Target: CENP-V/GFA domain-containing protein, from Bacteria.

Target sequence: MTDQSVRMLAGRCLCGAVHFVVADEFRYAANCHCVDCRRTTGSAFKPFAGIERAKFTVTEGADHLQTYGEENAHNGRCGKCGSFLYSVVRDGDYVHVALGPLADEPTIRPSEHIFVGSKAPWYTINDELPQYWAHVAHGPPINR
Starting binder sequence: GPFEGGPISMEEFRRLLRERPPEEVVEELLRFAESIEPTSPEQRRVIEEAIRKARRLLRYVNTHMYSPEVVLRIYREILRALGYRGV

Folding the sequences together gives this model.
């Protein structure tokens, strides 16, 4: 019997074939403007939050997951409806959970934009968050 | 290149990764790994795996899949295969 002190967030794909839960203990959150994120979501950017992989669990419909990539570096989506759900990153240690599929509001909020070097030219960032050309480790924000 | 005098320390490699575009650093790492002549079958296996990992990483270096932590892991594995301790 586990202690229930950790808030769990529910999420699902559009069609409901895939459900997941994740602990409300995200370590970071950002808006990613890289070309892969734009293509895989069909959006100007991907808002996501990162957490240890062990704290993210697909609870229903794992047999409907469609993955693109390798075991320790891949995107996951619903194979029935196509909803983008998560990426496995950092050599398998972390998951980046897309924020849109969450049914419960996470405590964390995106604190920066990353890979703004490939931002869609038809989209205008209207917040004042730091904007990084690429990964945050490789330079200061370009809007400061 | 940064490896002309042989392997650099983990601290120097971390600095290189912070200061230069990650694609350039991973390309230099790949060239360095490819230049190593393994001295045993075990060393060969580790170096060949590091080369495969670096080549895969080049596909992701400008995307959300990129992590500098993974680049550091690859280099550490190479140093350990070459006999360096405490890395």
């Amino acid at each position: 019997m586990t202690d229930q002190s950790v808030r769990m967030l529910a999420g699902r794909c559009l069609c409901g074939a895939v459900h997941f839960v994740v602990a409300d203990e995200f370590r970071y959150a950002a808006n990613c403007h890289c070309v892969d994120c734009r293509r895989t979501t069909g959006s100007a950017f991907k808002p996501f939050a990162g957490i240890e992989r062990a704290k993210f669990t697909v609870t229903e419909g794992a047999d409907h997951l469609q993955t693109y990539g390798e075991e320790n570096a891949h995107n996951g989506r619903c194979g029935k409806c196509g909803s983008f759900l998560y990426s496995v990153v950092r050599d398998g240690d972390y998951v980046h959970v897309a924020l849109g599929p969450l049914a419960d509001e996470p405590t964390i909020r995106p604190s920066e934009h990353i890979f703004v070097g490939s931002k869609a030219p038809w989209y205008t960032i209207n917040d004042e968050l730091p904007q990084y050309w690429a990964h945050v480790a490789h330079g200061p924000p370009i809007n400061r | 290149g940064p490896f002309e005098g042989g392997p650099i320390s983990m601290e120097e490699f971390r600095r290189l990764l912070r200061e230069r575009p990650p694609e350039e650093v991973v390309e230099e790492l790949l060239r360095f790994a490819e230049s190593i002549e393994p001295t045993s079958p075990e060393q060969r296996r580790v170096i060949e795996e590091a080369i495969r990992k670096a080549r895969r990483l080049l596909r992701y270096v400008n995307t959300h899949m990129y992590s500098p932590e993974v680049v550091l892991r690859i280099y550490r594995e190479i140093l350990r295969a070459l006999g360096y301790r405490g890395v």

Every structure and every ranking below is a computational prediction; no binding was measured in an experiment.

## Design 1: L17K/E69L

Problem: The starting design is the first incumbent. In its helix 1, L17 packs on the target's H138 and also bonds to it through its own backbone. In helix 4, E69 forms a salt bridge with the target's R90 but sits close to the like-charged D93. What happens when L17 becomes lysine and E69 becomes leucine?

Solution: The design ranks far worse, and the incumbent stays. The model gives no trustworthy placement for either new side chain. Leucine cannot keep the charge pairing with R90, and lysine swaps a greasy side chain for a charged one; either may contribute, but the pair does not show which matters more.

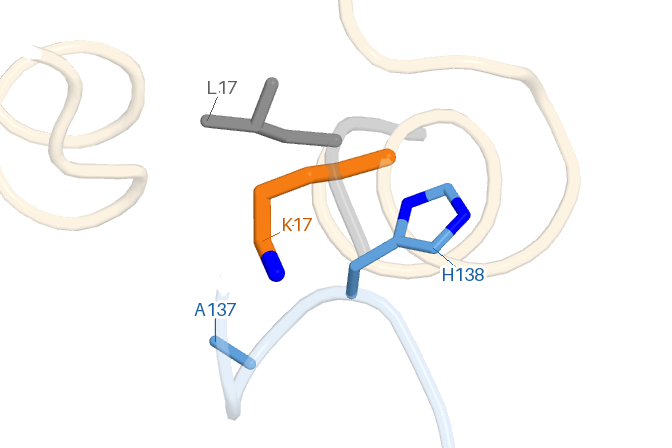
Close-up of L17K near target residues A137 and H138, with the old side chain in gray, the new one in orange and the target's residues in blue. These views use one predicted model apiece and draw its polar contacts as dashes; only those that persist from model to model count as bonds in the text.

## Design 2: T63S

Problem: T63 lies in the binder's loop between helices 3 and 4, where it packs on the target's D36. Serine keeps the hydroxyl group but drops a methyl. How does this small substitution fare?

Solution: It is predicted to be harmful, ranking far worse, so T63 remains. The complex is no longer placed with confidence, which leaves no new contacts to read. The missing methyl would reduce packing, but that alone seems a thin explanation for so large a drop.

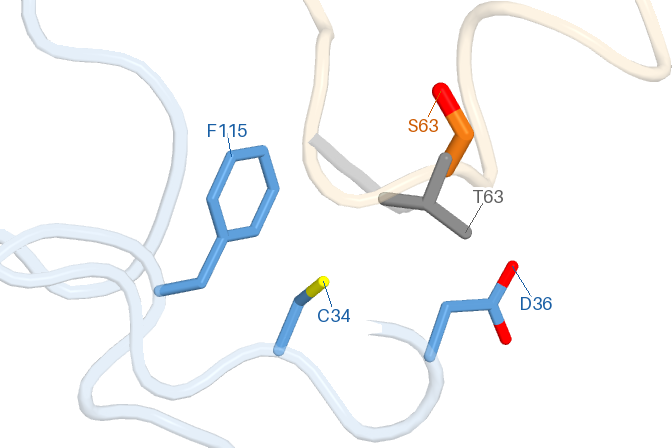
Close-up of T63S, laid onto the earlier design's pose, with target residues C34, D36 and F115.

## Design 3: Y66N

Problem: Y66, in the same binder loop, packs on the target's H135 and H138 and hydrogen-bonds to H138. Asparagine is polar too, but smaller and without a ring. Can it take over?

Solution: No: the design ranks far worse and is set aside. The model cannot place N66 reliably against the target. The likely loss is the broad aromatic surface that tyrosine lays against the two histidines, which a short amide cannot replace.

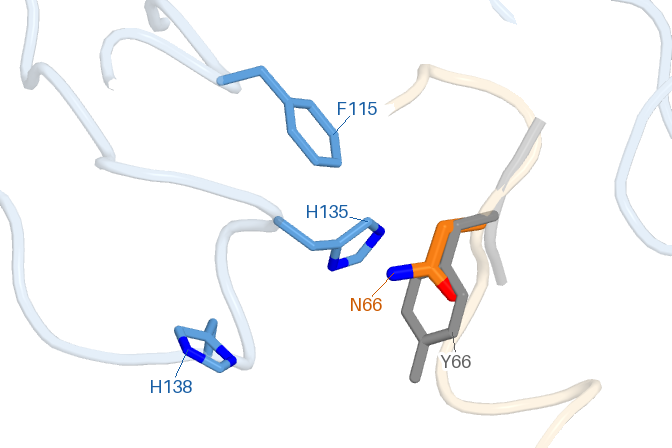
Close-up of Y66N with target residues F115, H135 and H138.

## Design 4: R59Q/H64Y

Problem: Helix 3 of the binder carries R59, which makes a salt bridge with the target's E70. The loop after it carries H64, which packs on C34 and C37 and hydrogen-bonds to N75 and S87. What do glutamine at 59 and tyrosine at 64 do together?

Solution: Together they rank far worse, and the incumbent is unchanged. Neither new residue has a dependable position in the model. Glutamine has no charge to pair with E70, and tyrosine is bulkier than histidine, so both are plausible culprits; the test does not separate them.

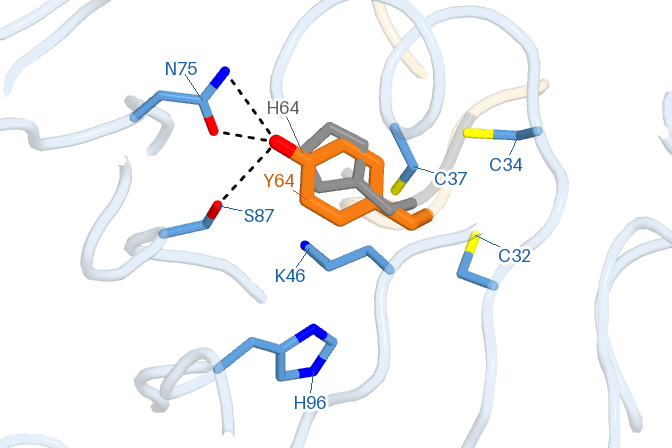
Close-up of H64Y with target residues C32, C34, C37, K46, N75, S87 and H96.

## Design 5: H64L/Y66D

Problem: Two loop residues change at once. H64 still packs on the target's C34 and C37 and bonds to N75 and S87, while Y66 still covers H135 and H138. How does the interface respond to leucine at 64 and aspartate at 66?

Solution: This design ranks worse, and the original pair stays. Its binding pose is too uncertain to show replacement contacts. Leucine cannot form the side-chain hydrogen bonds of histidine, and aspartate lacks tyrosine's ring; the share of blame between them is unknown.

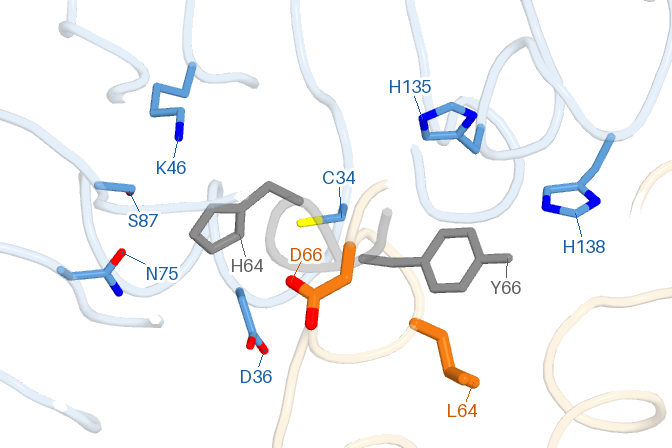
Close-up of H64L and Y66D, laid onto the earlier design's pose, with target residues C34, D36, K46, N75, S87, H135 and H138.

## Design 6: R18N/S67V

Problem: R18, in helix 1, only grazes the target's A137 and H138. S67, in the loop leading to helix 4, packs on R90. Do asparagine at 18 and valine at 67 change the ranking?

Solution: They do, and the change is large: the design ranks far worse. The incumbent carries on. With no reliable pose for either substitution, the contacts cannot explain the result, nor say which of the two is responsible.

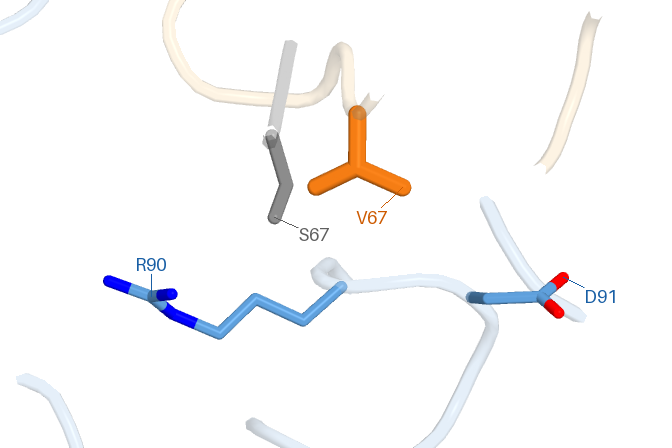
Close-up of S67V with target residues R90 and D91.

## Design 7: Y60N

Problem: Y60 sits near the end of helix 3 and makes only light contact with the target's E70 and A73. What follows from trading this large aromatic residue for a small polar one?

Solution: The substitution is predicted to be helpful: the design ranks better and becomes the incumbent. N60 itself only skims D36. Elsewhere, R56 gains packing on A73, while L17 loses both its contacts with H138 and R59 loses its salt bridge with E70. That tally does not account for the gain. Removing bulk may let the helix settle differently, but this is only a guess.

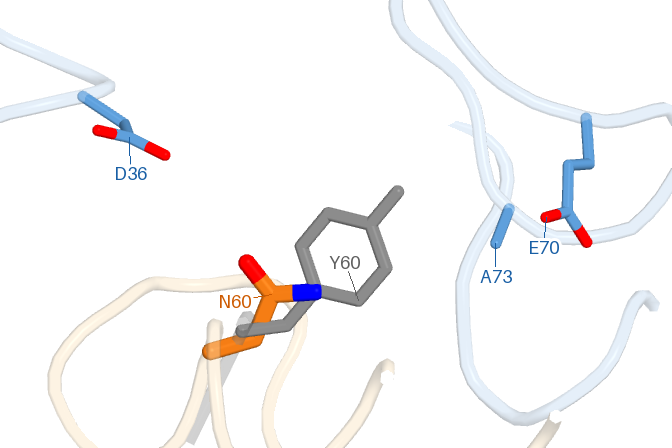
Close-up of Y60N with target residues D36, E70 and A73.

## Design 8: R56P/H64D

Problem: In the new incumbent, R56 of helix 3 packs on the target's E70 and A73 and makes a salt bridge with E70. H64 packs on C34 and C37 and bonds to N75 and S87. What if proline replaces the arginine and aspartate the histidine?

Solution: The pair ranks better and is carried forward. D64 makes a salt bridge with K46, hydrogen-bonds to H96, and packs on C32, F48 and H96. P56 keeps packing on E70, and R59 regains its salt bridge there. K53 now packs on D91, and T63 on C34. A negative side chain plausibly suits the positively charged K46, though the gain belongs to both substitutions jointly.

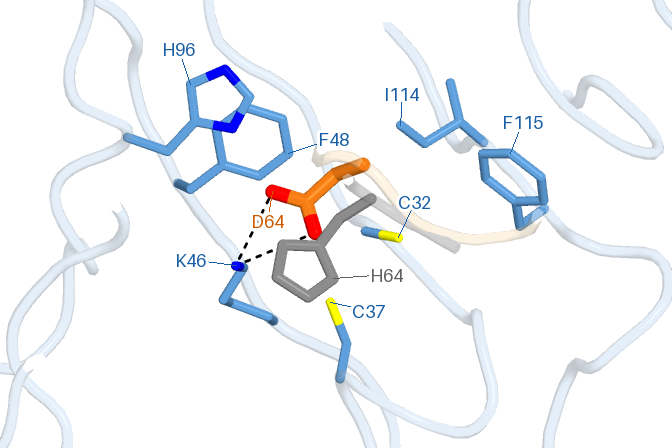
Close-up of H64D with target residues C32, C37, K46, F48, H96, I114 and F115.

## Design 9: V61I/D64T

Problem: V61, at the start of the loop, brushes the target's F115. D64 now holds K46 and H96 and packs on C32 and F48. How do isoleucine at 61 and threonine at 64 compare with the incumbent?

Solution: They rank far worse, so V61 and D64 stay. I61 still only brushes F115. T64 packs on C32 and C37 but loses the bonds to K46 and H96. P56 packing and the R59 salt bridge, both on E70, also vanish, as does T63 packing on C34. The lost charge at 64 is the likelier problem, although the substitutions were not tested apart.

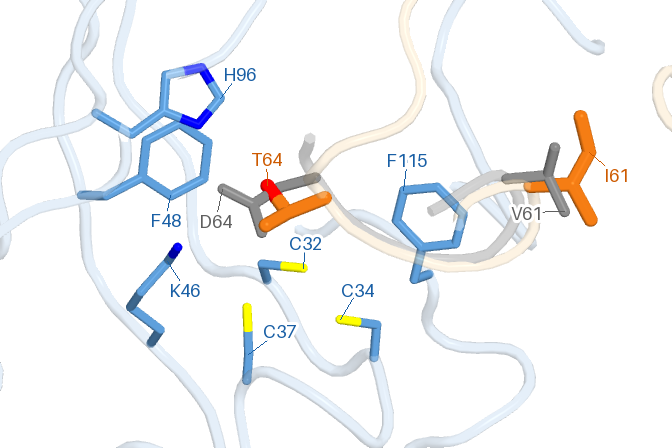
Close-up of V61I and D64T with target residues C32, C34, C37, K46, F48, H96 and F115.

## Design 10: K53E/P56R

Problem: K53, in helix 3, packs on the target's D91 and forms a salt bridge with it. One turn on, P56 packs on E70. What is the effect of reversing the charge at 53 and restoring arginine at 56?

Solution: The effect is predicted to be harmful, and the design ranks far worse. E53 faces D91 with a like charge, a probable source of repulsion. R56 still packs on E70, but R59 loses its salt bridge there, M65 its packing on S87, and R73 its salt bridge with D93. The incumbent keeps K53 and P56.

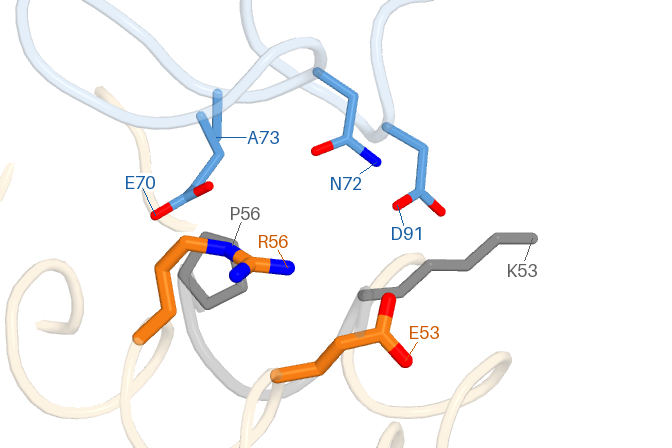
Close-up of K53E and P56R with target residues E70, N72, A73 and D91.

## Design 11: K53N

Problem: K53 is tested alone this time. The lysine packs on the target's D91 and pairs with its charge; asparagine is shorter and neutral. Is a polar side chain enough here?

Solution: Apparently not, since the design ranks worse and K53 is retained. N53 gains a hydrogen bond to N72 but gives up the packing and salt bridge with D91. The new bond probably does not repay the lost charge pairing.

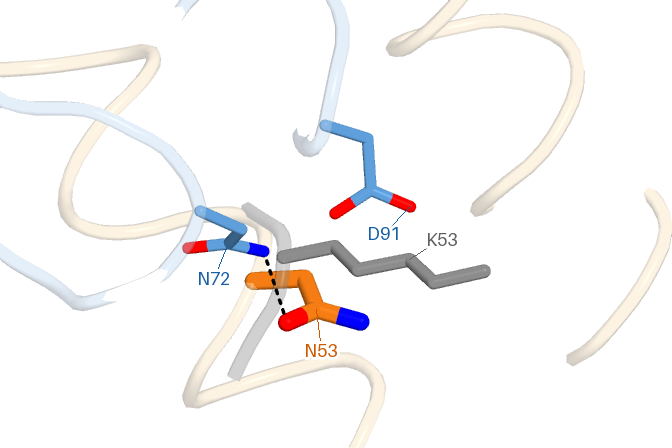
Close-up of K53N with target residues N72 and D91.

## Design 12: R52Y/E77D

Problem: R52, in helix 3, barely reaches the target's N72. E77, in helix 4, has no steady contact with the target. What do tyrosine at 52 and aspartate at 77 bring?

Solution: The design ranks better and becomes the incumbent. Y52 packs on E70 and N72 and hydrogen-bonds to N72, while D77 remains without steady contact. Y66 also gains packing on H138. Tyrosine's broad ring and polar hydroxyl plausibly suit this patch, but any separate effect of E77D is untested.

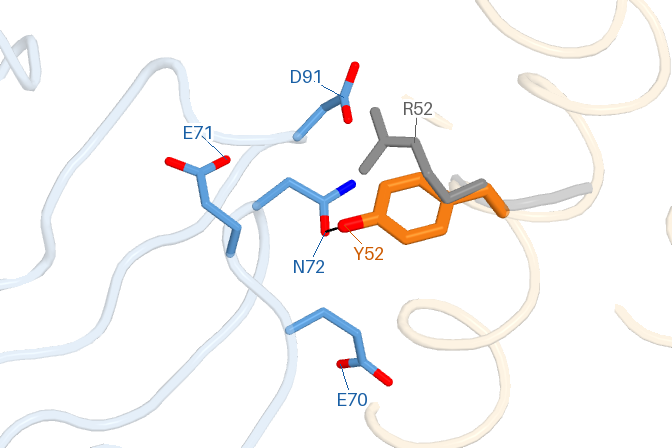
Close-up of R52Y with target residues E70, E71, N72 and D91.

## Design 13: D64E

Problem: D64 packs on the target's C32, F48 and H96, with a salt bridge to K46 and a hydrogen bond to H96. Glutamate has the same charge on a longer side chain. Does the extra length matter?

Solution: It is predicted to be harmful; the design ranks worse and D64 stays. E64 keeps the K46 salt bridge and packs on C32, C37, K46 and F48, but loses its contacts with H96. Y52 also loses its hydrogen bond to N72. Charge alone seems insufficient: the shorter acid appears to fit better.

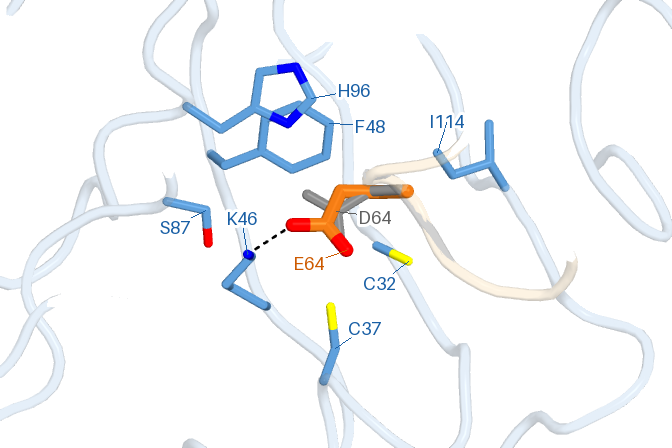
Close-up of D64E with target residues C32, C37, K46, F48, S87, H96 and I114.

## Design 14: R59E/E69D

Problem: R59 forms a salt bridge with the target's E70, and E69 lightly touches R90. What happens when the arginine turns acidic and the glutamate is shortened to aspartate?

Solution: The design ranks far worse, leaving the incumbent in place. E59 has no steady target contact, while D69 still touches R90 lightly. P56 packing on E70 and Y66 packing on H138 disappear too. Placing a negative charge near the negative E70 is the likelier fault, though the pairing prevents a firm verdict.

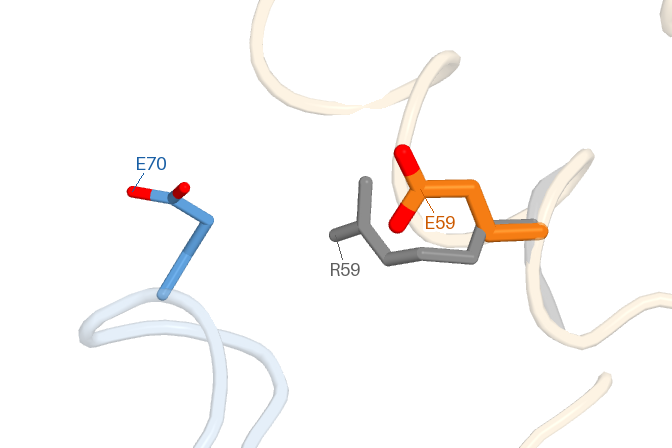
Close-up of R59E with target residue E70.

## Design 15: M65S

Problem: M65, in the binder's loop, packs on the target's A73, H74, S87 and V89. Serine is much smaller and more polar. Can it serve in the same place?

Solution: It ranks worse, so the methionine is kept. S65 only skims S87 and V89, and its contacts with A73 and H74 are gone. The likely reason is size: serine is too small to fill the space that methionine covers.

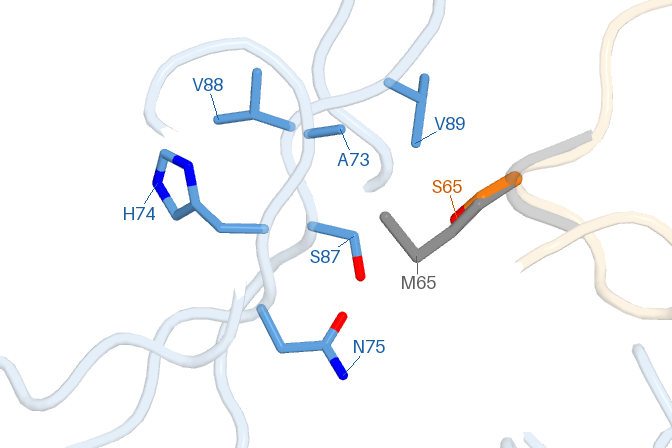
Close-up of M65S with target residues A73, H74, N75, S87, V88 and V89.

## Design 16: P22L/T63R

Problem: P22, in helix 2, packs on the target's H138, and T63 packs on C34 and D36. Leucine is a larger greasy residue, and arginine could in principle attract D36. How does the combination rank?

Solution: It ranks far worse, and neither substitution is adopted. The predicted complex is too uncertain to show whether R63 ever meets D36. Arginine's bulk may be hard to fit in threonine's place, but the contacts cannot settle that or divide the blame.

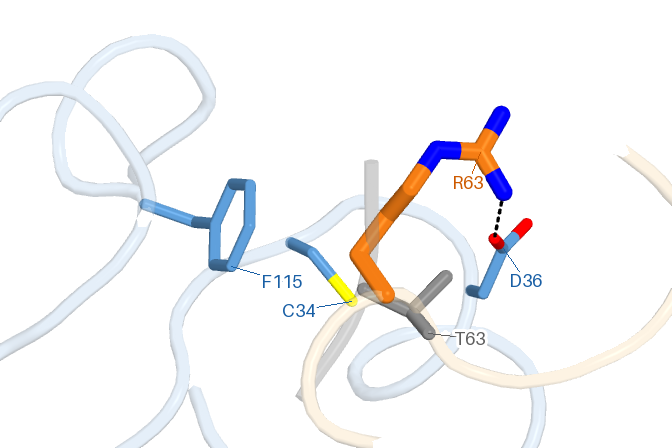
Close-up of T63R with target residues C34, D36 and F115.

## Design 17: R59W/Y66H

Problem: R59 pairs with the target's E70, while Y66 packs on H135 and H138. Tryptophan is large but uncharged; histidine keeps an aromatic ring, but a smaller one. Do they hold the interface?

Solution: The model predicts not: the design ranks far worse, with no dependable pose. The incumbent stands. Tryptophan cannot form arginine's salt bridge, and histidine offers less surface than tyrosine. Either loss could matter, and they cannot be separated here.

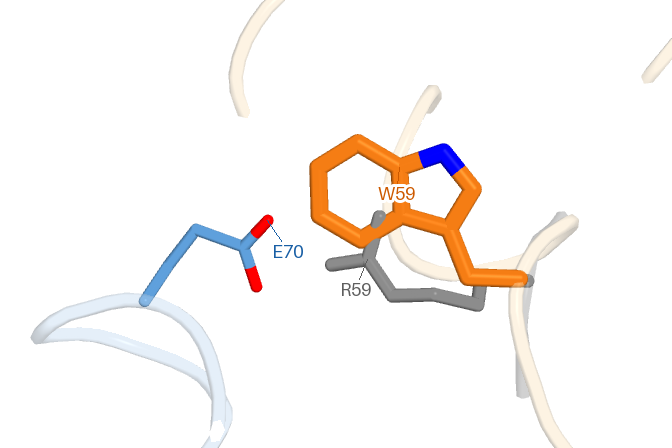
Close-up of R59W, laid onto the earlier design's pose, with target residue E70.

## Design 18: P22A/P68T

Problem: Two prolines contact the target's histidines: P22 packs on H138, and P68, at the start of helix 4, packs on H135. What if they become alanine and threonine?

Solution: The design ranks far worse, and both prolines remain. No convincing placement emerges for A22 or T68. Alanine offers less packing surface than proline, but the contacts do not reveal which substitution does the damage.

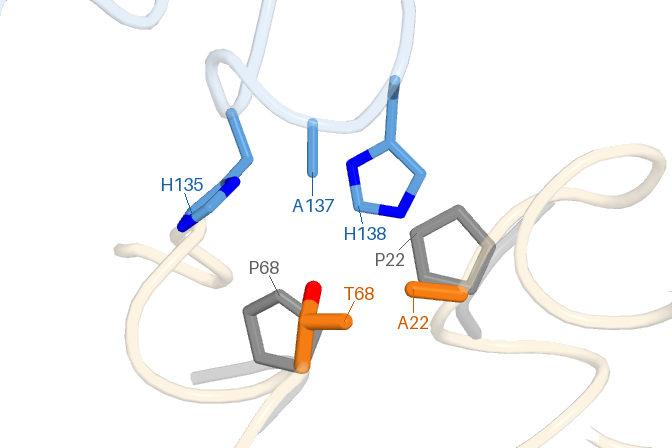
Close-up of P22A and P68T, laid onto the earlier design's pose, with target residues H135, A137 and H138.

## The final design

The overall best is Design 12, which carries R52Y, R56P, Y60N, H64D and E77D and ranks far better than the start.

Final binder sequence: GPFEGGPISMEEFRRLLRERPPEEVVEELLRFAESIEPTSPEQRRVIEEAIYKARPLLRNVNTDMYSPEVVLRIYRDILRALGYRGV

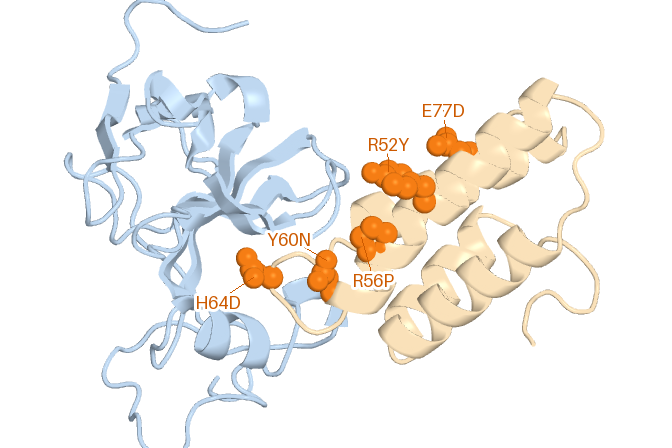
The whole final complex, with the target in pale blue, the binder in pale orange, and the side chains that differ from the start as orange spheres.

## What this target wants from a binder

The predictions favor a short acid at binder position 64, facing the target's K46 and H96. Aspartate ranks above glutamate in a direct test; threonine also fares badly, though alongside V61I.

Along helix 3, they favor positive charge facing the target's acids. K53 pairs with D91, and both asparagine and glutamate rank worse there, the latter in a pair. R59 pairs with E70; every replacement tried fails, but always with a second substitution. Y52 and P56 add packing near E70, each adopted as part of a pair.

In the loop, M65 supplies bulk that serine lacks, and Y66 supplies a large aromatic surface for H135 and H138. T63 tolerates neither serine nor, in a pair, arginine. P22 and P68 are best kept, with their individual roles unresolved.

What to avoid is acid facing D91 or E70, and small side chains where M65 and Y66 pack. Bulk is not always better, though: Y60N ranks better for reasons the contacts leave open.